Biochemist: A phenylalanine on a helix marks this site on the lipid/polyisoprenoid-binding YceI-like domain-containing protein from Verrucomicrobiota.

The target is: MKRMKTLLGLLLCCCAGMLQAQVETIDLGARGKITLYLLGEWSVDYSTLGKTNTVSITPKQEGVNASCTLAFTFPEIDRLETKARLKSQVETDCFGLAEGSAERKAVARELAVRAGIGFACNFTDPELIGQPPKKGDYKVTTVGKVKLAPDVVIDVQILADGFKDEPYQQLLGAIEGMEFAPGRGR

The starting 65-residue minibinder is: MYKFKPFVIEPLWVFDDGDYTYDLYEIIVLDGDDEYEYYQLIVYNPKSNTYKSTIIEVKKKKKKK

A model of the two together, with the target as the first chain:
């Protein structure tokens, strides 16, 4: 019996698993810490867009047409107290995108967020349906909100070529699987 | 108007007068190296369960600091 094939198979599985995992920590100071688990190869950039602190997640691998933006809000008053209120707020936020989309309505659906509660709307660009992929032109977007604490809210945007595409699923998985460690004395 | 591009919605104010809810947003959109600013007013009528949106395009901005 030759054992070399078994050892090679095990080594390949281990290497593939380790190469796909990236741990990204976002320090929110006194409010706590977020940990993202990114499958695939992503660049994570911290910046300010307008007045809002943002995290931009973009592909390292050429030929991947996807992007994710996280925008952080730290409200002094929690006006998103219930799932129904959060859902309604997300639908309000998304209303401007709905008119130009194939969906035509902003219908928010609950995200499977482990660390909190979240809702998002999905939109498809009708002008790109049936068109070949084009870098920087995104066929689909997911726009939503994740509440991790009364004073920690994230606006989430995912851009991709399809809701079933691997880059989209990797980004959505990072959002749904994020961990939140609240700050002490809260 | 801001076709599926990276953006951030910045709430500027919200007002509820008992009859309507008004949400004013500033929307910052990235398109390559350019930044665009838009204002969006969303008016919700709870009696009819209807929304109206007005988008006011603001000037293109290229400068980042």

How do they meet?

Structural biologist: All structures and binding outcomes here are computed, not measured. Binder F4 nestles among target L97, F123 to D125 and Y138 to T141, while the binder's strands reach the target's F95 helix and L49 strand.

Biochemist: What happens in the trial of binder replacements Y2->W + L12->F + Y25->M + K52->M?

Structural biologist: Y2 touches target L97, Y25 hydrogen-bonds to target Q89 and D93, and the others make little contact. The calculation strongly disfavors the set. No reliable pose emerges, perhaps because methionine lacks tyrosine's hydroxyl.

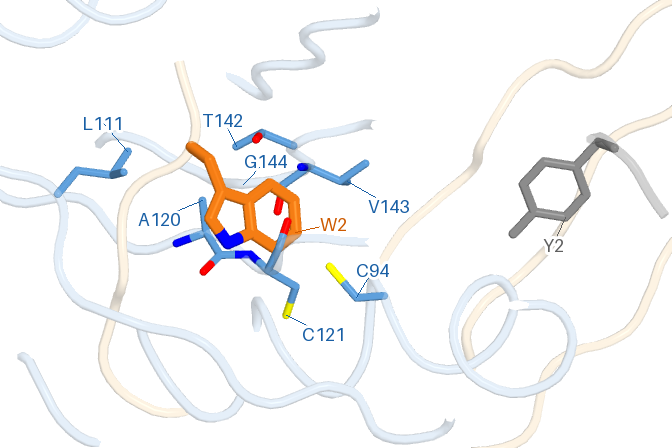
Y2->W overlaid on the earlier pose near target C94 and V143, with the old side chain gray, the new orange and target residues blue. Dashes in these pictures mark polar contacts in a single prediction; a bond that most other predictions lack is treated as absent in the text.

Biochemist: And F4->M + K5->T + P6->Q + V8->I?

Structural biologist: F4 fills its pocket, K5 pairs with target D137, P6 meets target L159, and V8 meets target L49, T52 and A71. Predicted binding weakens sharply. Placement becomes uncertain, plausibly because neighboring contacts are disturbed together.

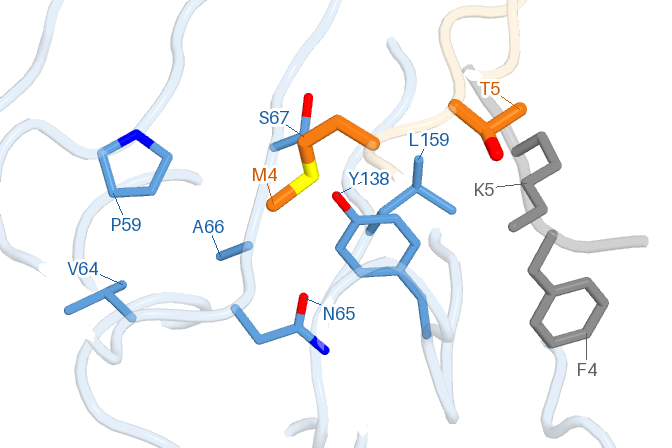
F4->M + K5->T overlaid on the earlier pose, with target Y138 and L159.

Biochemist: What about K5->L + F7->M?

Structural biologist: K5 bonds to target G136 and D137; F7 lies against target L97, V143 and Q157. The pair is predicted to strengthen binding and becomes the current lead. Of those contacts, only L97 packing survives, alongside both backbone hydrogen bonds to Q157. Gains elsewhere may compensate: binder D23 reaches target T92, and binder Y25 bonds to target D93's backbone.

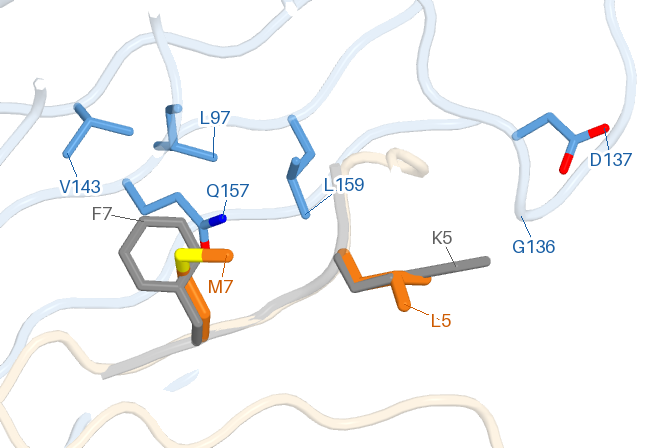
K5->L + F7->M with target L97, D137 and Q157.

Biochemist: How does F4->L + M7->F + T21->I + Y51->K compare?

Structural biologist: F4 occupies its pocket, M7 touches target L97, Y51 touches target T92 and F95, and T21 has no steady partner. This is a much poorer predicted binder. It finds no dependable pose; leucine may underfill the pocket.

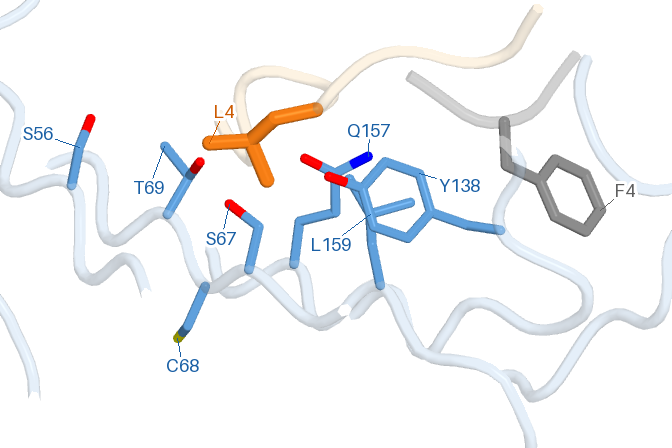
F4->L overlaid on the earlier pose, with target Y138, Q157 and L159.

Biochemist: And F4->S + E10->R + D23->P?

Structural biologist: Besides the pocket, this alters E10's hydrogen bond to target T52 and D23's contact with target T92. It is heavily disfavored by the calculation. Docking is unresolved; serine may leave a cavity, and proline may disrupt a strand.

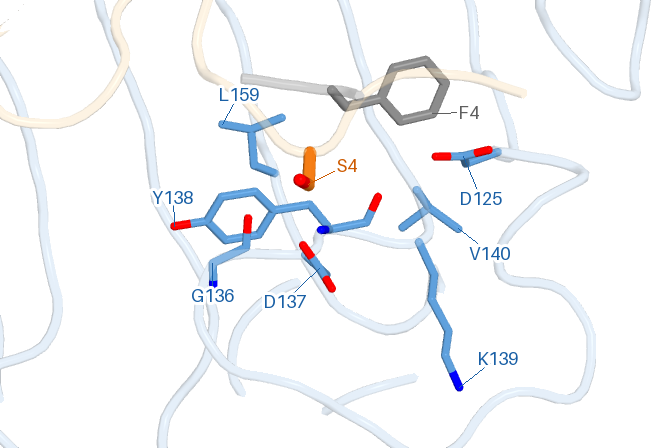
F4->S overlaid on the earlier pose, with target D125 and Y138.

Biochemist: What of Y2->I + P6->R + V8->I + Q40->V?

Structural biologist: P6 and V8 rest on the target's strands, while Y2 and Q40 graze target D125 and G96. Predicted binding falls steeply. No clear arrangement remains, possibly because proline's rigidity or valine's compact fit is lost.

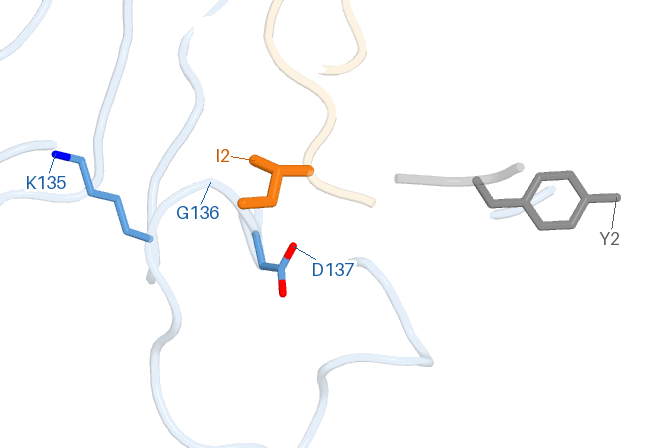
Y2->I overlaid on the earlier pose, with target K135 to D137.

Biochemist: And F4->N + D23->E + Y25->H?

Structural biologist: F4 sits in the pocket, with D23 and Y25 on the target helix. The calculation strongly disfavors this trial. The pose is uncertain; polar asparagine probably substitutes badly for a hydrophobic ring.

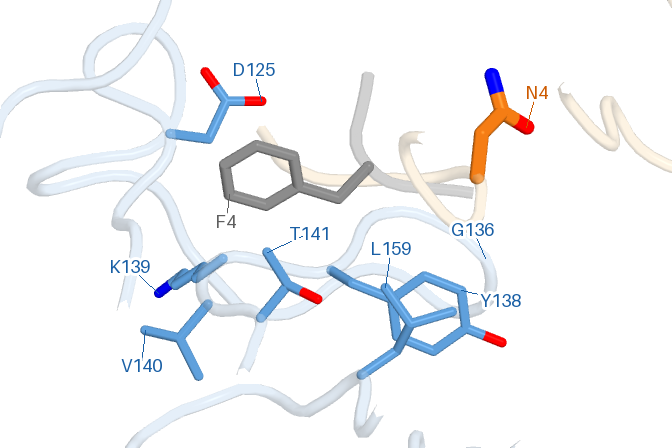
F4->N overlaid on the earlier pose, with target Y138 to T141.

Biochemist: What does F4->H + D23->E + I42->M do?

Structural biologist: Alongside F4 and D23, it changes I42, which contacts target T92 and F95. Binding is predicted to weaken greatly. No convincing complex forms, suggesting that a smaller, polar ring may not satisfy the pocket.

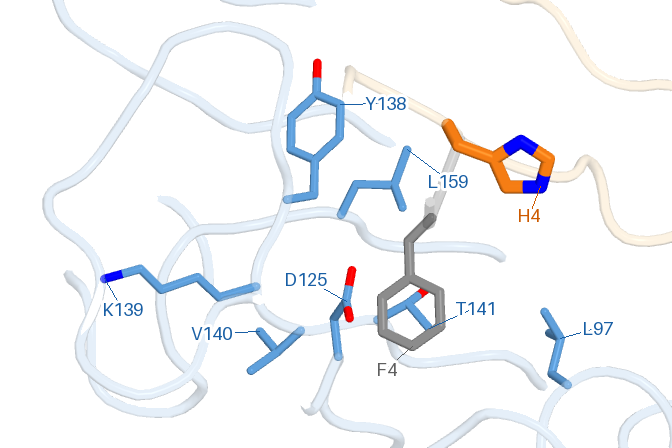
F4->H overlaid on the earlier pose, with target L97 and Y138.

Biochemist: And K3->Y + L5->V + I28->S + Y51->I?

Structural biologist: Their respective target partners are D125 and D137 (faintly), Q157, L49, and T92 with F95. The result is a far poorer predicted binder. It lacks a reliable pose, perhaps because shorter side chains lose packing against target L49 and F95.

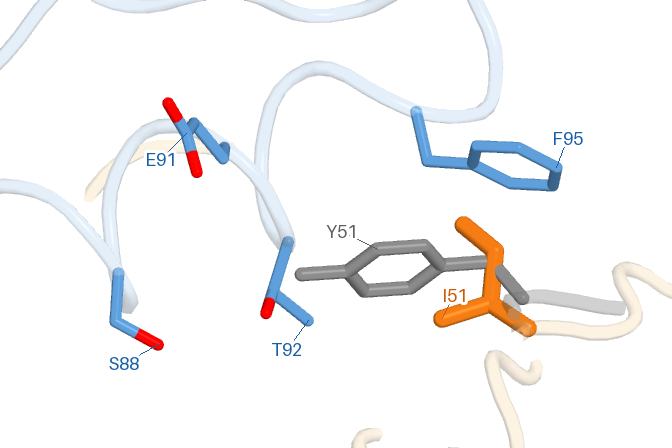
Y51->I overlaid on the earlier pose, with target T92 and F95.

Biochemist: How about L5->M + M7->F + I9->V + L30->E?

Structural biologist: The L5 and M7 backbones bond to target Q157; I9 and L30 make glancing contacts, the latter with target L49. The calculation disfavors this by a wide margin. Placement is unresolved, and the contacts offer no clear explanation.

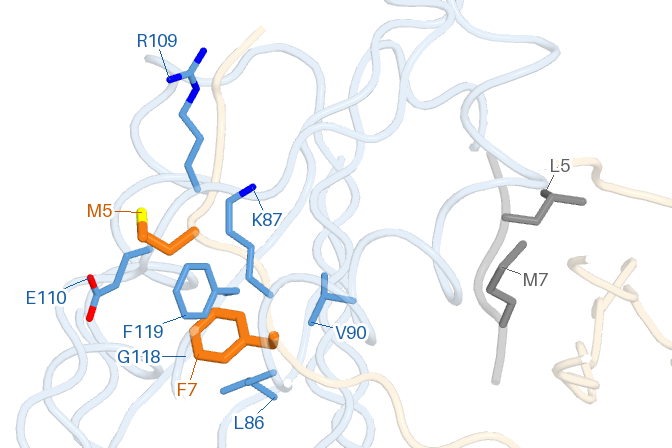
L5->M + M7->F overlaid on the earlier pose, with target L86, V90 and F119.

Biochemist: And K3->T + E10->P + Y51->F?

Structural biologist: K3 brushes target D125 and D137, E10 bonds to target T52, and Y51 leans on the target helix. Predicted binding weakens drastically. No settled pose appears; proline, lacking a backbone hydrogen-bond donor, may distort the binder's first strand.

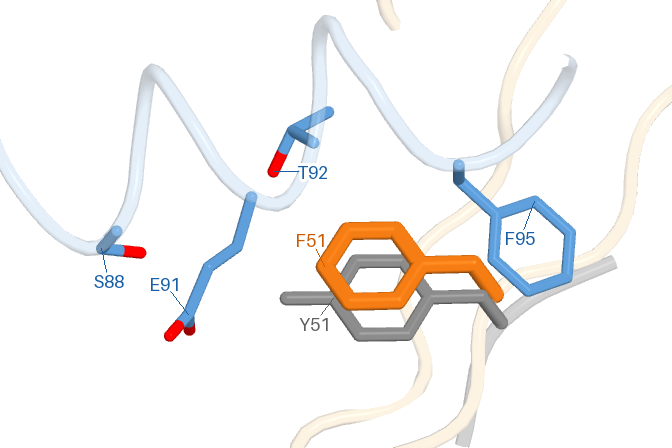
Y51->F overlaid on the earlier pose, with target T92 and F95.

Biochemist: What about L5->K + E10->K + I28->T + Y51->K?

Structural biologist: The old residues meet target Q157, T52, L49, and T92 with F95, respectively. The calculation favors the set, making it the current lead. K5 regains target G136's backbone, K10 only skims target T52, and T28 adds target G50. K51 hydrogen-bonds to target T92 while touching F95, and binder E35 engages target L49 and G50. Combining packing with polar contacts may help, though no replacement is isolated.

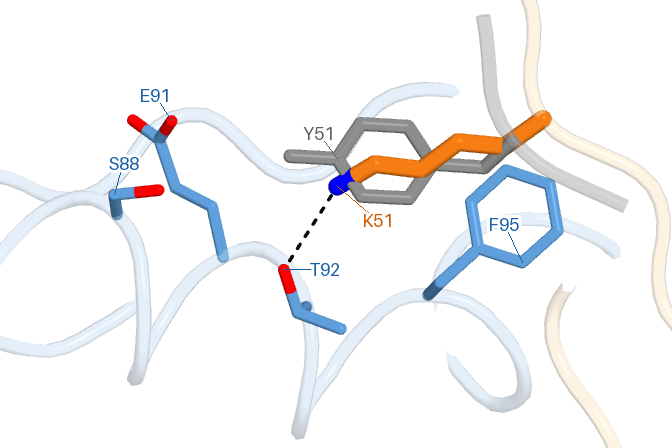
Y51->K with target T92 and F95.

Biochemist: And D23->S + L30->A + E35->R + S53->G?

Structural biologist: D23 touches target T92, L30 grazes target L49, E35 bonds to target G50's backbone, and S53 meets target F95 and E99. This is a poorer predicted binder. R35 still touches L49, but the hydrogen bonds to G50 and E99 vanish and helix packing thins, apparently outweighing new salt bridges elsewhere.

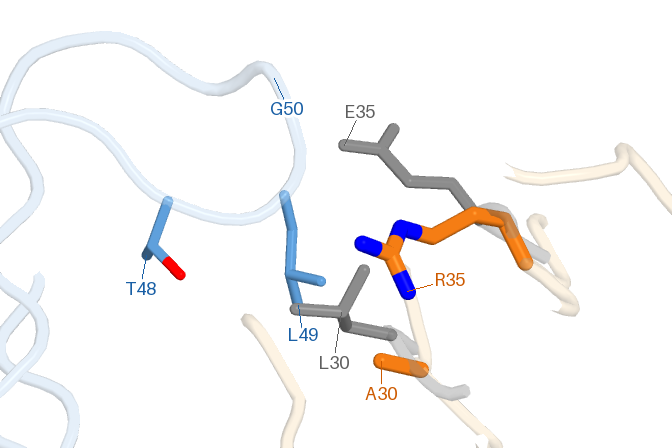
L30->A + E35->R with target T48 to G50.

Biochemist: What happens with Y25->L + E35->R?

Structural biologist: Y25 engages target Q89, T92 and D93; E35 engages target L49 and G50. Binding is predicted to weaken severely. The pose becomes unreliable, and since R35 allows one in the preceding trial, losing tyrosine's ring and hydroxyl is the likelier cause.

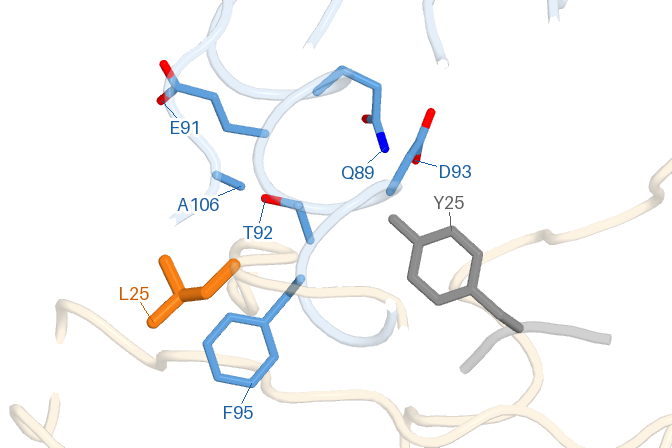
Y25->L overlaid on the earlier pose, with target Q89, T92 and D93.

Biochemist: And K5->A + L30->M + E35->L + K52->V?

Structural biologist: K5 and E35 bond to the target backbone at G136 and G50; L30 and K52 skim target L49 and F95. The calculation strongly disfavors this. A5 keeps only its backbone bond to target Q157, M30 and L35 lack steady partners, and binder V8 and T28 leave target L49. Removing polar tethers may loosen that edge.

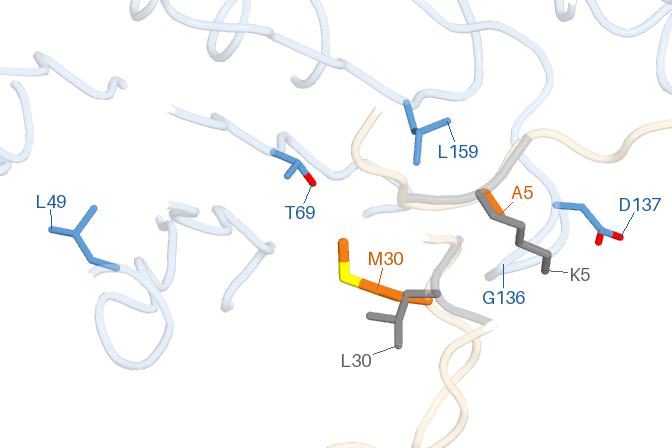
K5->A + L30->M with target L49, G136 and D137.

Biochemist: How does P6->Y + M7->N + K52->V fare?

Structural biologist: P6 rests on target L159 and M7 on target L97, while K52 grazes target F95. It is a much poorer predicted binder. Y6 reaches target G136 and D137, and N7 keeps methionine's partners, but the binder shifts and its F4 loses target K139 and V140. The bulky tyrosine may pull the loop askew.

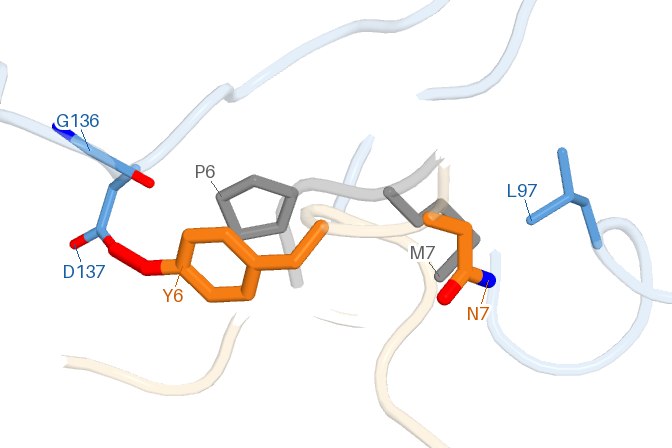
P6->Y + M7->N with target L97, G136 and D137, the old binder overlaid on the new pose.

Biochemist: And F4->D + D23->Y + L30->Y?

Structural biologist: F4 fills the pocket, D23 touches target T92, and L30 brushes target L49. Predicted binding drops sharply. The pose moves, with Y23 retaining T92 and Y30 lacking a steady partner. D4 lies near target D125 and D137, where like charges probably repel.

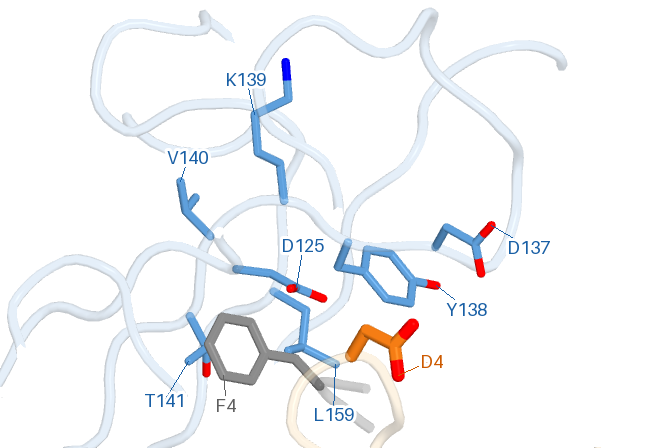
F4->D with target D125, D137 and Y138.

Biochemist: What about Y2->I + P11->Q + D23->N?

Structural biologist: Y2 and P11 have no steady partners in the current lead; D23 touches target T92. This is a better predicted binder and is carried forward. I2 stays free, Q11 grazes target Q89, and N23 keeps T92. Binder K51 loses its hydrogen bond, but binder M1 gains target G100, D125 and P126. That packing, or removing a negative charge near the acidic helix, may explain the gain.

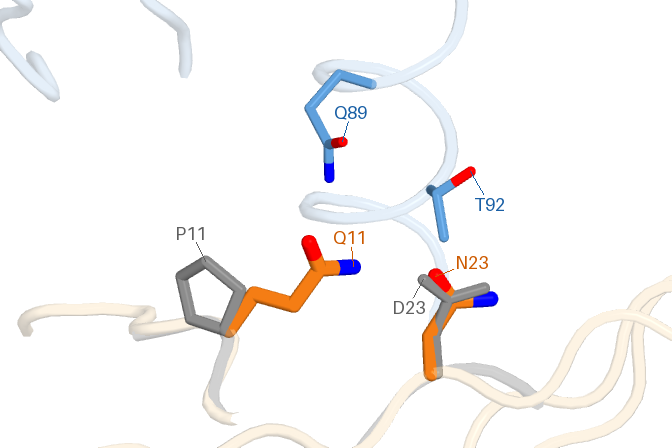
P11->Q + D23->N with target Q89 and T92.

Biochemist: Which design is best overall?

Structural biologist: That one, a far better predicted binder than the start. It carries Y2->I + F7->M + E10->K + P11->Q + D23->N + I28->T + Y51->K, with K5 restored.

Its sequence is: MIKFKPMVIKQLWVFDDGDYTYNLYEITVLDGDDEYEYYQLIVYNPKSNTKKSTIIEVKKKKKKK

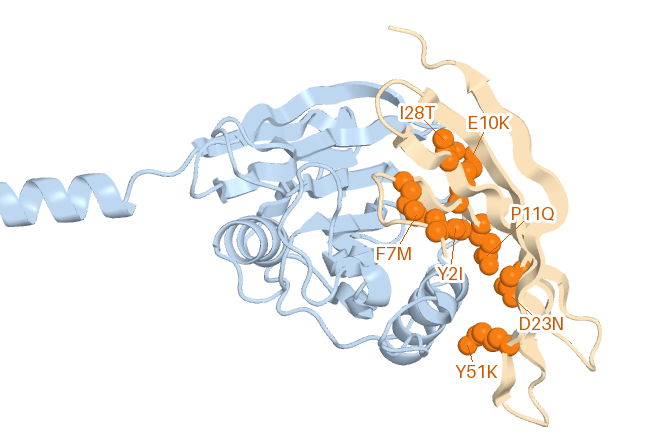
The final complex, with the target pale blue, the binder pale orange and side chains differing from the start as orange spheres.

Biochemist: What does this target want from a binder?

Structural biologist: Replacements come in groups, so individual preferences are inferences. The predictions favor binder F4 in the pocket beside target L97, and binder Y25 hydrogen-bonding to target Q89 and D93. They favor compact P6 and V8 against the target's strands, with the backbone at binder positions 5 and 7 bonding to target Q157. Around these, they favor mixed packing and polar contacts: binder N23, I42, K51 and S53 along the target helix, and binder T28 and E35 at target L49 and G50. They disfavor sets that put smaller, polar or acidic residues at binder position 4, remove Y25, introduce proline into the binder's strands, or strip its peripheral hydrogen bonds.